# Side-chain swaps in an antibody Fv against a Tolumonas heavy metal transport/detoxification protein

The Fv covered a mostly helical surface of a heavy metal transport/detoxification protein from Tolumonas, where hydrophobic side chains lay among polar and charged ones.

Target sequence: MTTLHVPDMTCQHCVATITKLVQQADPQAQIQIDLSQHRVAVEGKLNNAELISLLEDAGYTPAEQ

Starting Fv: VH: QVQLVQSGAEVKKPGASVKVSCKASGYTFTASIVNWVRQAPGQGLEWMGDILPKFGTAQYDKKFQGRVTMTRDTSISTAYMELSRLRSDDTAVYYCARLDYIGGGEGEVLVWGQGTTVTVSS VL: DIQMTQSPSFLSASVGDRVTITCRASQGISYYFAWYQQKPEKAPKRLIYAVDILASGVPSRFSGSGSGTEFTLTISSLQPEDFATYYCQQDTPTTSTFGQGTKLEIK

All structures and effects on binding were computed, not measured, and reflect how a model judged each predicted interface. Numbering is sequential along each chain. Binder residues are marked VH or VL, and unmarked residues belong to the target.

In the starting design, the first reference, CDR-H2 lay across target Gln24, Ala25, Leu54 and Asp57. CDR-H3 and VL reached His13, and both chains met Lys20. Each mutant was made from the reference, the best design so far, and compared with it.

## VH Gln59→Thr + VH Tyr101→Thr

Introducing VH Gln59→Thr + VH Tyr101→Thr was predicted to lower binding. VH Gln59 had hydrogen-bonded to target Gln24, which threonine only grazed. VH Tyr101 had contacted His13 and Thr17, whereas its replacement found no lasting partner. The salt bridge from VH Asp50 to Lys20 also disappeared. The threonines may have been too short for these sites.

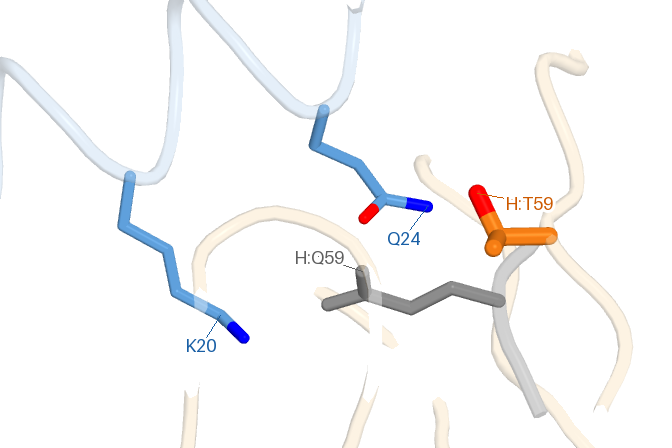
VH Gln59→Thr, with the old side chain in gray, the new one in orange, and target Lys20 and Gln24 in blue. Each close-up shows one of several predicted models, with close polar atoms joined by dashes; the text follows the consensus of the predictions, so the two can differ.

## VH Leu52→Trp + VL Tyr31→Asp

The computed annotation for this pair was strongly affinity-reducing. VH Leu52 had rested against target Gln24, Ala25 and Leu54, and VL Tyr31 against Ala16. The mutant could not be placed reliably, so crowding by tryptophan and loss of aromatic packing were only possible explanations.

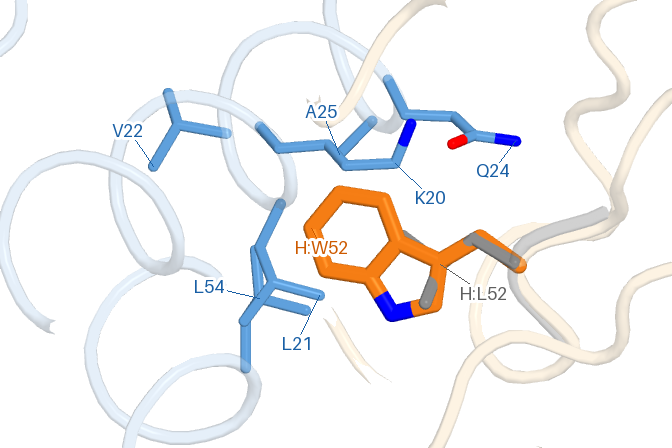
VH Leu52→Trp laid onto the reference pose, with target Lys20, Leu21, Gln24, Ala25 and Leu54.

## VH Ala31→Ser + VH Ala58→His + VH Gly104→Asn

Following these swaps, modelled affinity decreased. VH residue 31 still packed against target Asp57, and VH residue 58 still skimmed Gln24. VH Asn104 gained packing against Asp8, where glycine had only brushed Tyr60. These contacts did not explain the decline.

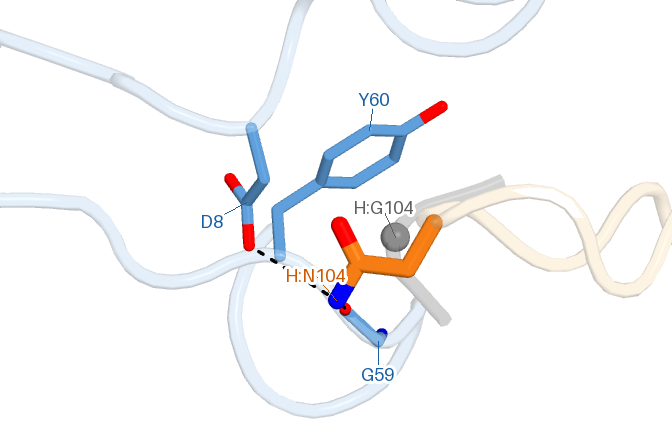
VH Gly104→Asn with target Asp8, Gly59 and Tyr60.

## VH Leu52→Ile + VH Gln59→Leu

Introducing VH Leu52→Ile + VH Gln59→Leu was expected to lower binding sharply. Both original residues had touched target Gln24, and no dependable pose emerged without them. Leucine cannot supply glutamine's side-chain hydrogen bond, and isoleucine branches closer to the backbone than leucine. Either difference could have mattered.

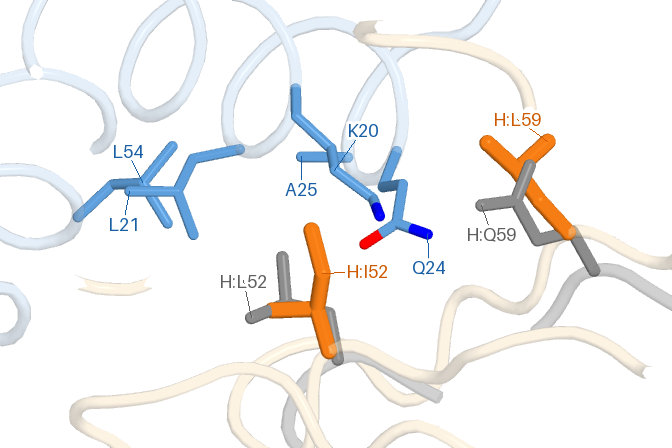
VH Leu52→Ile + VH Gln59→Leu with target Lys20, Leu21, Gln24, Ala25 and Leu54.

## VH Lys54→Thr + VH Gln59→Asn

The prediction classed these swaps as strongly affinity-reducing. VH Lys54 had formed a salt bridge with target Asp57, hydrogen-bonded to Ser53 and lain against Leu54, while VH Gln59 had bonded to Gln24. The new pose was uncertain, but shorter side chains and the missing charge plausibly undid these interactions.

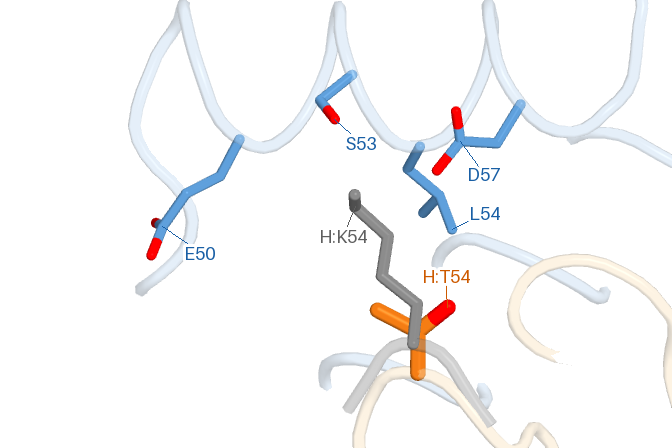
VH Lys54→Thr with target Glu50, Ser53, Leu54 and Asp57.

## VH Tyr101→Phe + VH Ile102→Tyr

Predicted affinity increased after VH Tyr101→Phe + VH Ile102→Tyr, and this mutant became the reference. VH residue 101 gave up its packing on target His13 and its backbone hydrogen bond to Thr17, keeping only faint contact with the latter. VH Tyr102 grazed Ala58, as isoleucine had, and also His13. Such light contacts left the gain unexplained.

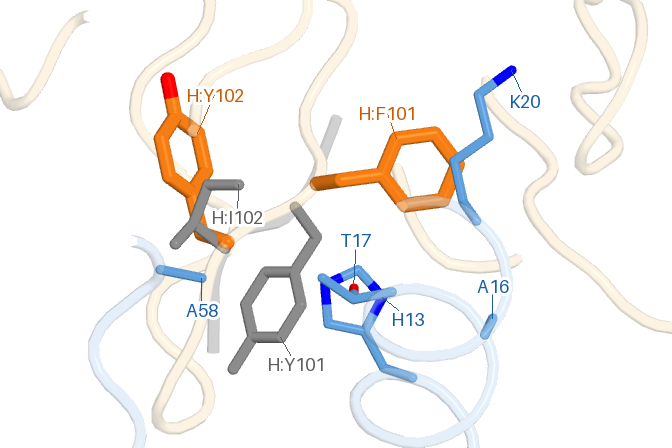
VH Tyr101→Phe + VH Ile102→Tyr with target His13, Ala16, Thr17, Lys20 and Ala58.

## VH Ala31→Lys + VH Ile33→Glu + VL Pro93→Tyr

Making these swaps was predicted to weaken binding greatly. VH Ala31 had sat against target Asp57 and Ala58, VH Ile33 against Lys20, Leu21 and Gln24, and VL Pro93 against Gln23. No trustworthy arrangement was found for the mutant. Charged or bulky side chains may have fitted poorly where compact nonpolar ones had been.

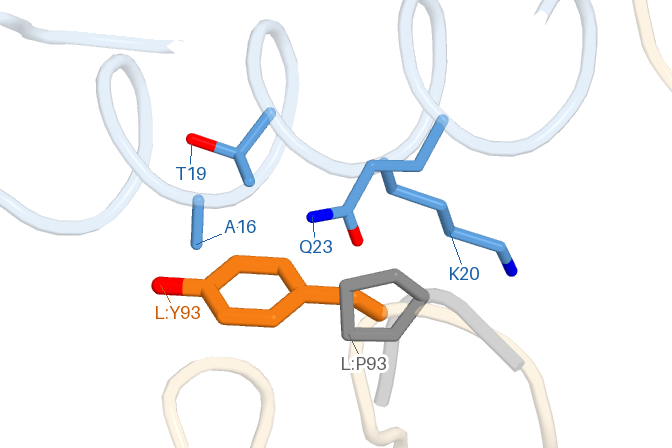
VL Pro93→Tyr with target Ala16, Thr19, Lys20 and Gln23.

## VH Gln59→Tyr + VL Tyr31→Trp

This pair was computed to be affinity-reducing. VH Tyr59 exchanged the hydrogen bond to target Gln24 for one to the Gln23 backbone and packed against Gln24 and Pro27. VL Trp31 pressed on Ala16 and Thr19, which tyrosine had scarcely reached. The lost Gln24 bond may have outweighed the added packing.

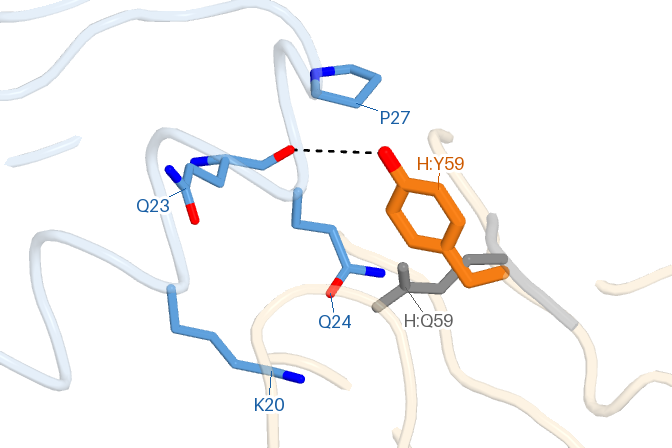
VH Gln59→Tyr with target Lys20, Gln23, Gln24 and Pro27.

## VH Ile33→Met + VH Phe55→Gln + VL Tyr31→Lys

Modelled affinity fell steeply with these swaps, and the pose was unresolved. VH Phe55 had covered target Ala25, Leu46 and Leu54, a hydrophobic patch probably ill suited to glutamine. Changes to the packing of VH Ile33 on Lys20, Leu21 and Gln24, or to the marginal VL Tyr31 contacts, could also have contributed.

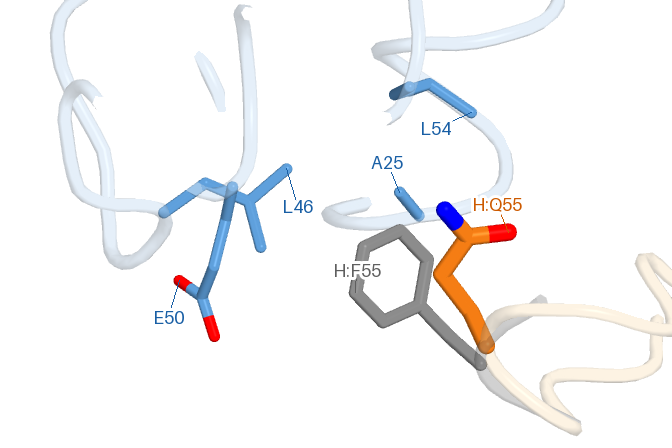
VH Phe55→Gln laid onto the reference pose, with target Ala25, Leu46, Glu50 and Leu54.

## VH Asp50→Tyr + VH Gly103→Pro + VL Thr92→Ile

Introducing these swaps was predicted to raise binding, and all three entered the reference. VH Tyr50 lost aspartate's salt bridge with target Lys20, but packed against Gln24 and bonded to its backbone. VH Pro103 met Thr17, where glycine had hovered near Ala58 to Tyr60. VL Ile92 lost threonine's backbone bond to Lys20, and VH Thr30 released Asp57.

Meanwhile, VH Thr57 gained a hydrogen bond to the Ala25 backbone and joined VH Gln59 in packing against Pro27. Closer seating of CDR-H2 at this helix end may have outweighed the losses, though no swap was tested alone.

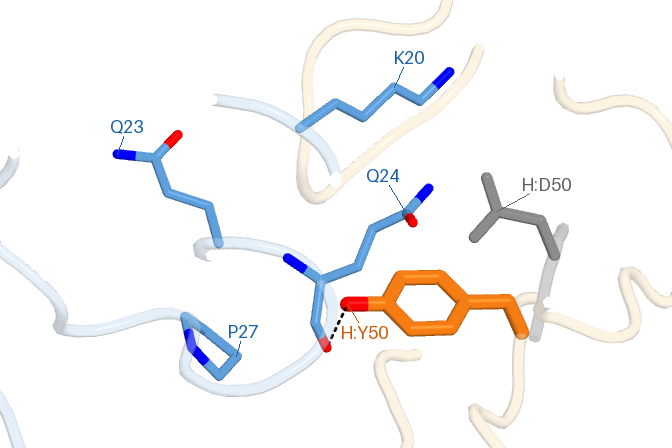
VH Asp50→Tyr with target Lys20, Gln23, Gln24 and Pro27.

## VH Tyr50→Trp + VH Lys54→Phe

The computed annotation for VH Tyr50→Trp + VH Lys54→Phe was strongly affinity-reducing. Tryptophan kept the packing on target Gln24 without the bond to its backbone. Phenylalanine lay against Glu50, abandoning lysine's contacts with Ser53, Leu54 and Asp57. VH Thr57 also left Ala25 and Pro27. New contacts at His13 and Thr17 apparently did not make up for the lost polar anchors.

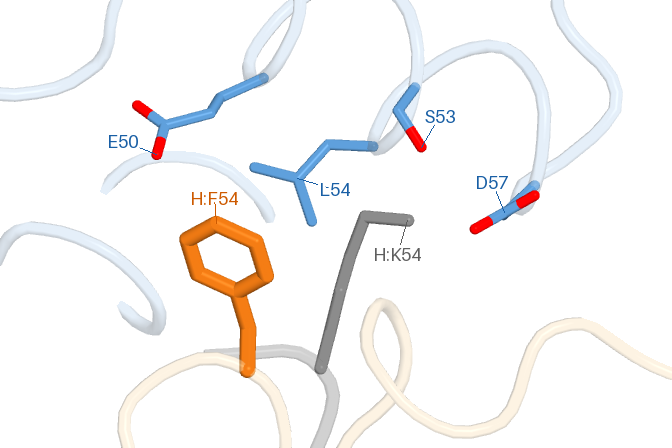
VH Lys54→Phe with target Glu50, Ser53, Leu54 and Asp57.

## VH Gln59→Tyr + VH Pro103→Met + VL Tyr32→Leu

Against the reference, predicted affinity dropped greatly. VH Tyr59 stayed on target Pro27 and added a hydrogen bond to Lys45, while VH residue 103 moved from Thr17 to Gly59. VL Leu32 retained Lys20 but lost tyrosine's packing and hydrogen bond at Ala16. That loss, with VH Thr57 again leaving Ala25 and Pro27, offered a plausible explanation.

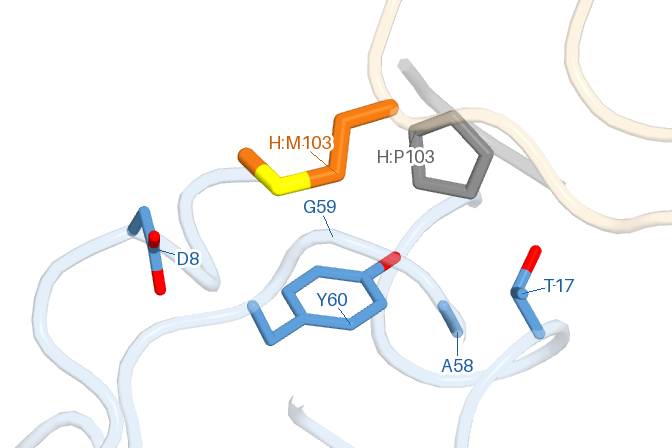
VH Pro103→Met with target Asp8, Thr17, Ala58, Gly59 and Tyr60.

## VH Thr30→Ser + VH Pro103→Gly

Introducing VH Thr30→Ser + VH Pro103→Gly was expected to raise binding, and both were carried forward. The restored glycine traded packing on target Thr17 for a backbone-to-backbone hydrogen bond with Ala58, perhaps helped by its flexibility or free amide NH. VH Ser30 brushed Asp57, where threonine had lacked a stable contact. VH Ala31, VH Leu52 and VH Phe55 gained packing, although VH Asp100 lost its bonds to Lys20 and Gln24. The earlier gain may therefore have come despite the proline.

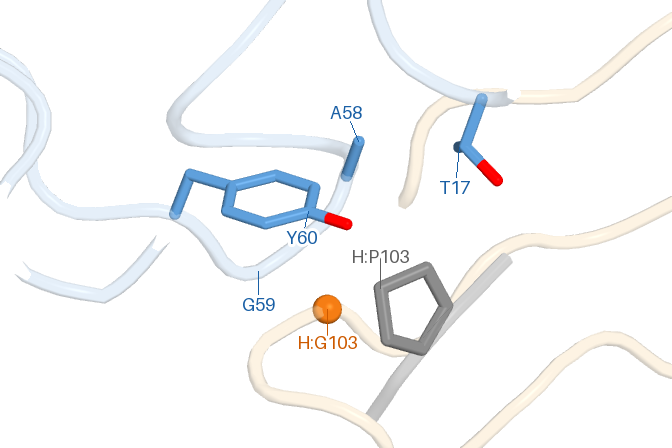
VH Pro103→Gly with target Thr17, Ala58, Gly59 and Tyr60.

## VH Leu52→Ile + VH Gly104→Trp

The prediction marked this pair as strongly affinity-reducing. VH Ile52 kept target Gln24 and Ala25 but lost Leu54, and VH Thr57 came away from Ala25 and Pro27. VH Trp104 only grazed Gly59, as glycine had. Altered branching may have unseated CDR-H2, or CDR-H3 may have needed glycine's flexibility.

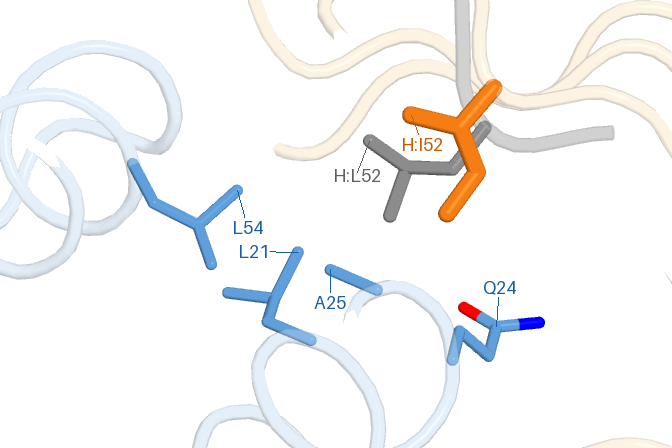
VH Leu52→Ile with target Leu21, Gln24, Ala25 and Leu54.

## VH Ser30→Thr + VH Thr57→Ser + VL Tyr32→Trp

Following these swaps, computed affinity decreased sharply. VH residue 30 remained marginal at target Asp57. VH Ser57 lost threonine's hydrogen bond to Ala25 and its packing there and on Pro27, suggesting that the methyl group had helped position the hydroxyl. VL Trp32 added packing on Thr19 but forfeited tyrosine's bond to the Ala16 backbone.

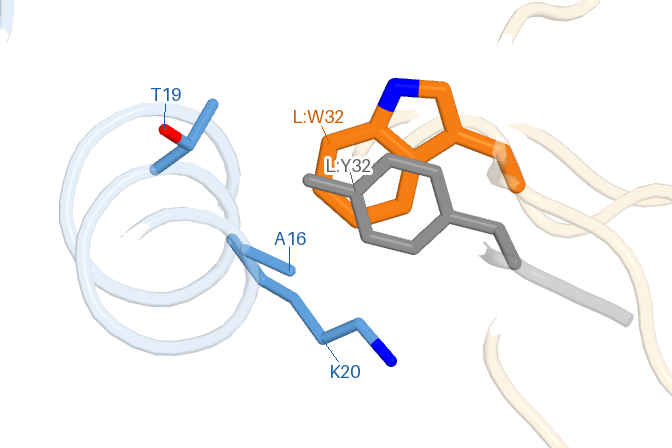
VL Tyr32→Trp with target Ala16, Thr19 and Lys20.

## VH Ser30→Asp + VL Ile53→Leu

Introducing VH Ser30→Asp + VL Ile53→Leu was predicted to lower binding. Aspartate lost serine's faint contact with target Asp57, possibly through repulsion between like charges. VL Leu53 packed against His13 as isoleucine had, while VH Leu52 slipped off Gln24.

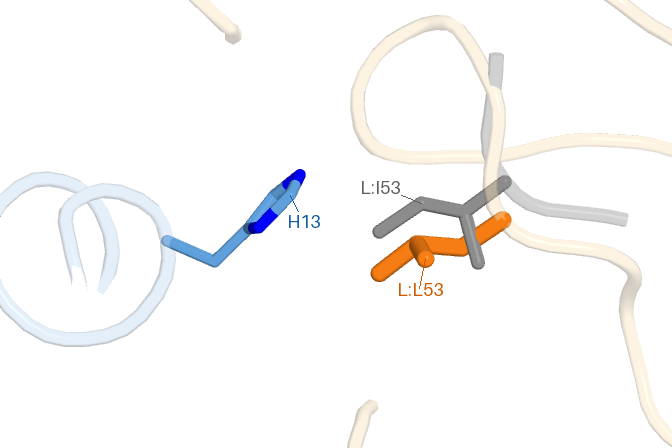
VL Ile53→Leu with target His13.

## VH Tyr102→Ile + VL Asp91→Glu + VL Pro93→Val

This combination was computed to be strongly affinity-reducing. VL Glu91 preserved the salt bridge with target Lys20, and VH residue 102 stayed peripheral. VL Val93 kept Gln23 but lost proline's packing on Lys20 and its backbone hydrogen bond to Gln24, perhaps because the ring had held the loop in shape. VH Ala31 and VH Phe101 also lost their packing on Ala58.

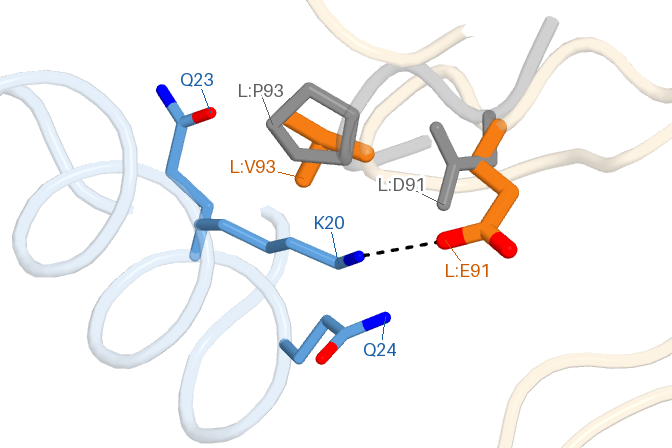
VL Pro93→Val + VL Asp91→Glu with target Lys20, Gln23 and Gln24.

## VH Thr30→Ser + VH Asp50→Tyr + VH Tyr101→Phe + VH Ile102→Tyr + VL Thr92→Ile

The best design overall carried these swaps, with VH residue 103 back at glycine. It was predicted to bind far better than the start, and its interface was modelled with confidence.

Final Fv: VH: QVQLVQSGAEVKKPGASVKVSCKASGYTFSASIVNWVRQAPGQGLEWMGYILPKFGTAQYDKKFQGRVTMTRDTSISTAYMELSRLRSDDTAVYYCARLDFYGGGEGEVLVWGQGTTVTVSS VL: DIQMTQSPSFLSASVGDRVTITCRASQGISYYFAWYQQKPEKAPKRLIYAVDILASGVPSRFSGSGSGTEFTLTISSLQPEDFATYYCQQDIPTTSTFGQGTKLEIK

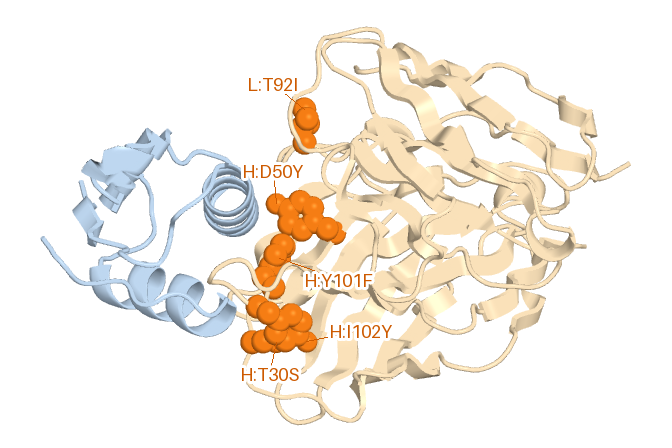
The whole final complex, with the target in pale blue, the binder in pale orange and side chains that differ from the start as orange spheres.

## What this target wanted from a binder

The predictions favored a closely seated CDR-H2. Hydrophobic VH Leu52 and VH Phe55 covered the patch around target Ala25 and Leu54, and the long, positive VH Lys54 paired with Asp57. VH Tyr50 and VH Thr57 combined packing with hydrogen bonds to the Gln24 and Ala25 backbone, while VH Gln59 lay against Pro27.

Around Lys20, the favored design placed nonpolar VH Ile33, acidic VL Asp91, rigid VL Pro93 and aromatic VL Tyr32, which also bonded to the Ala16 backbone. At Ala58 it used small VH Ala31, aromatic VH Phe101 and the backbone of VH Gly103.

Because swaps always came in groups, these preferences remained inferences. The predictions argued against replacing VH Leu52, VH Lys54 or VH Gln59, and against loosening VH Thr57 from Ala25 and Pro27. Extra bulk was no dependable substitute for a hydrogen bond, and every mutant that introduced tryptophan was predicted to bind less well.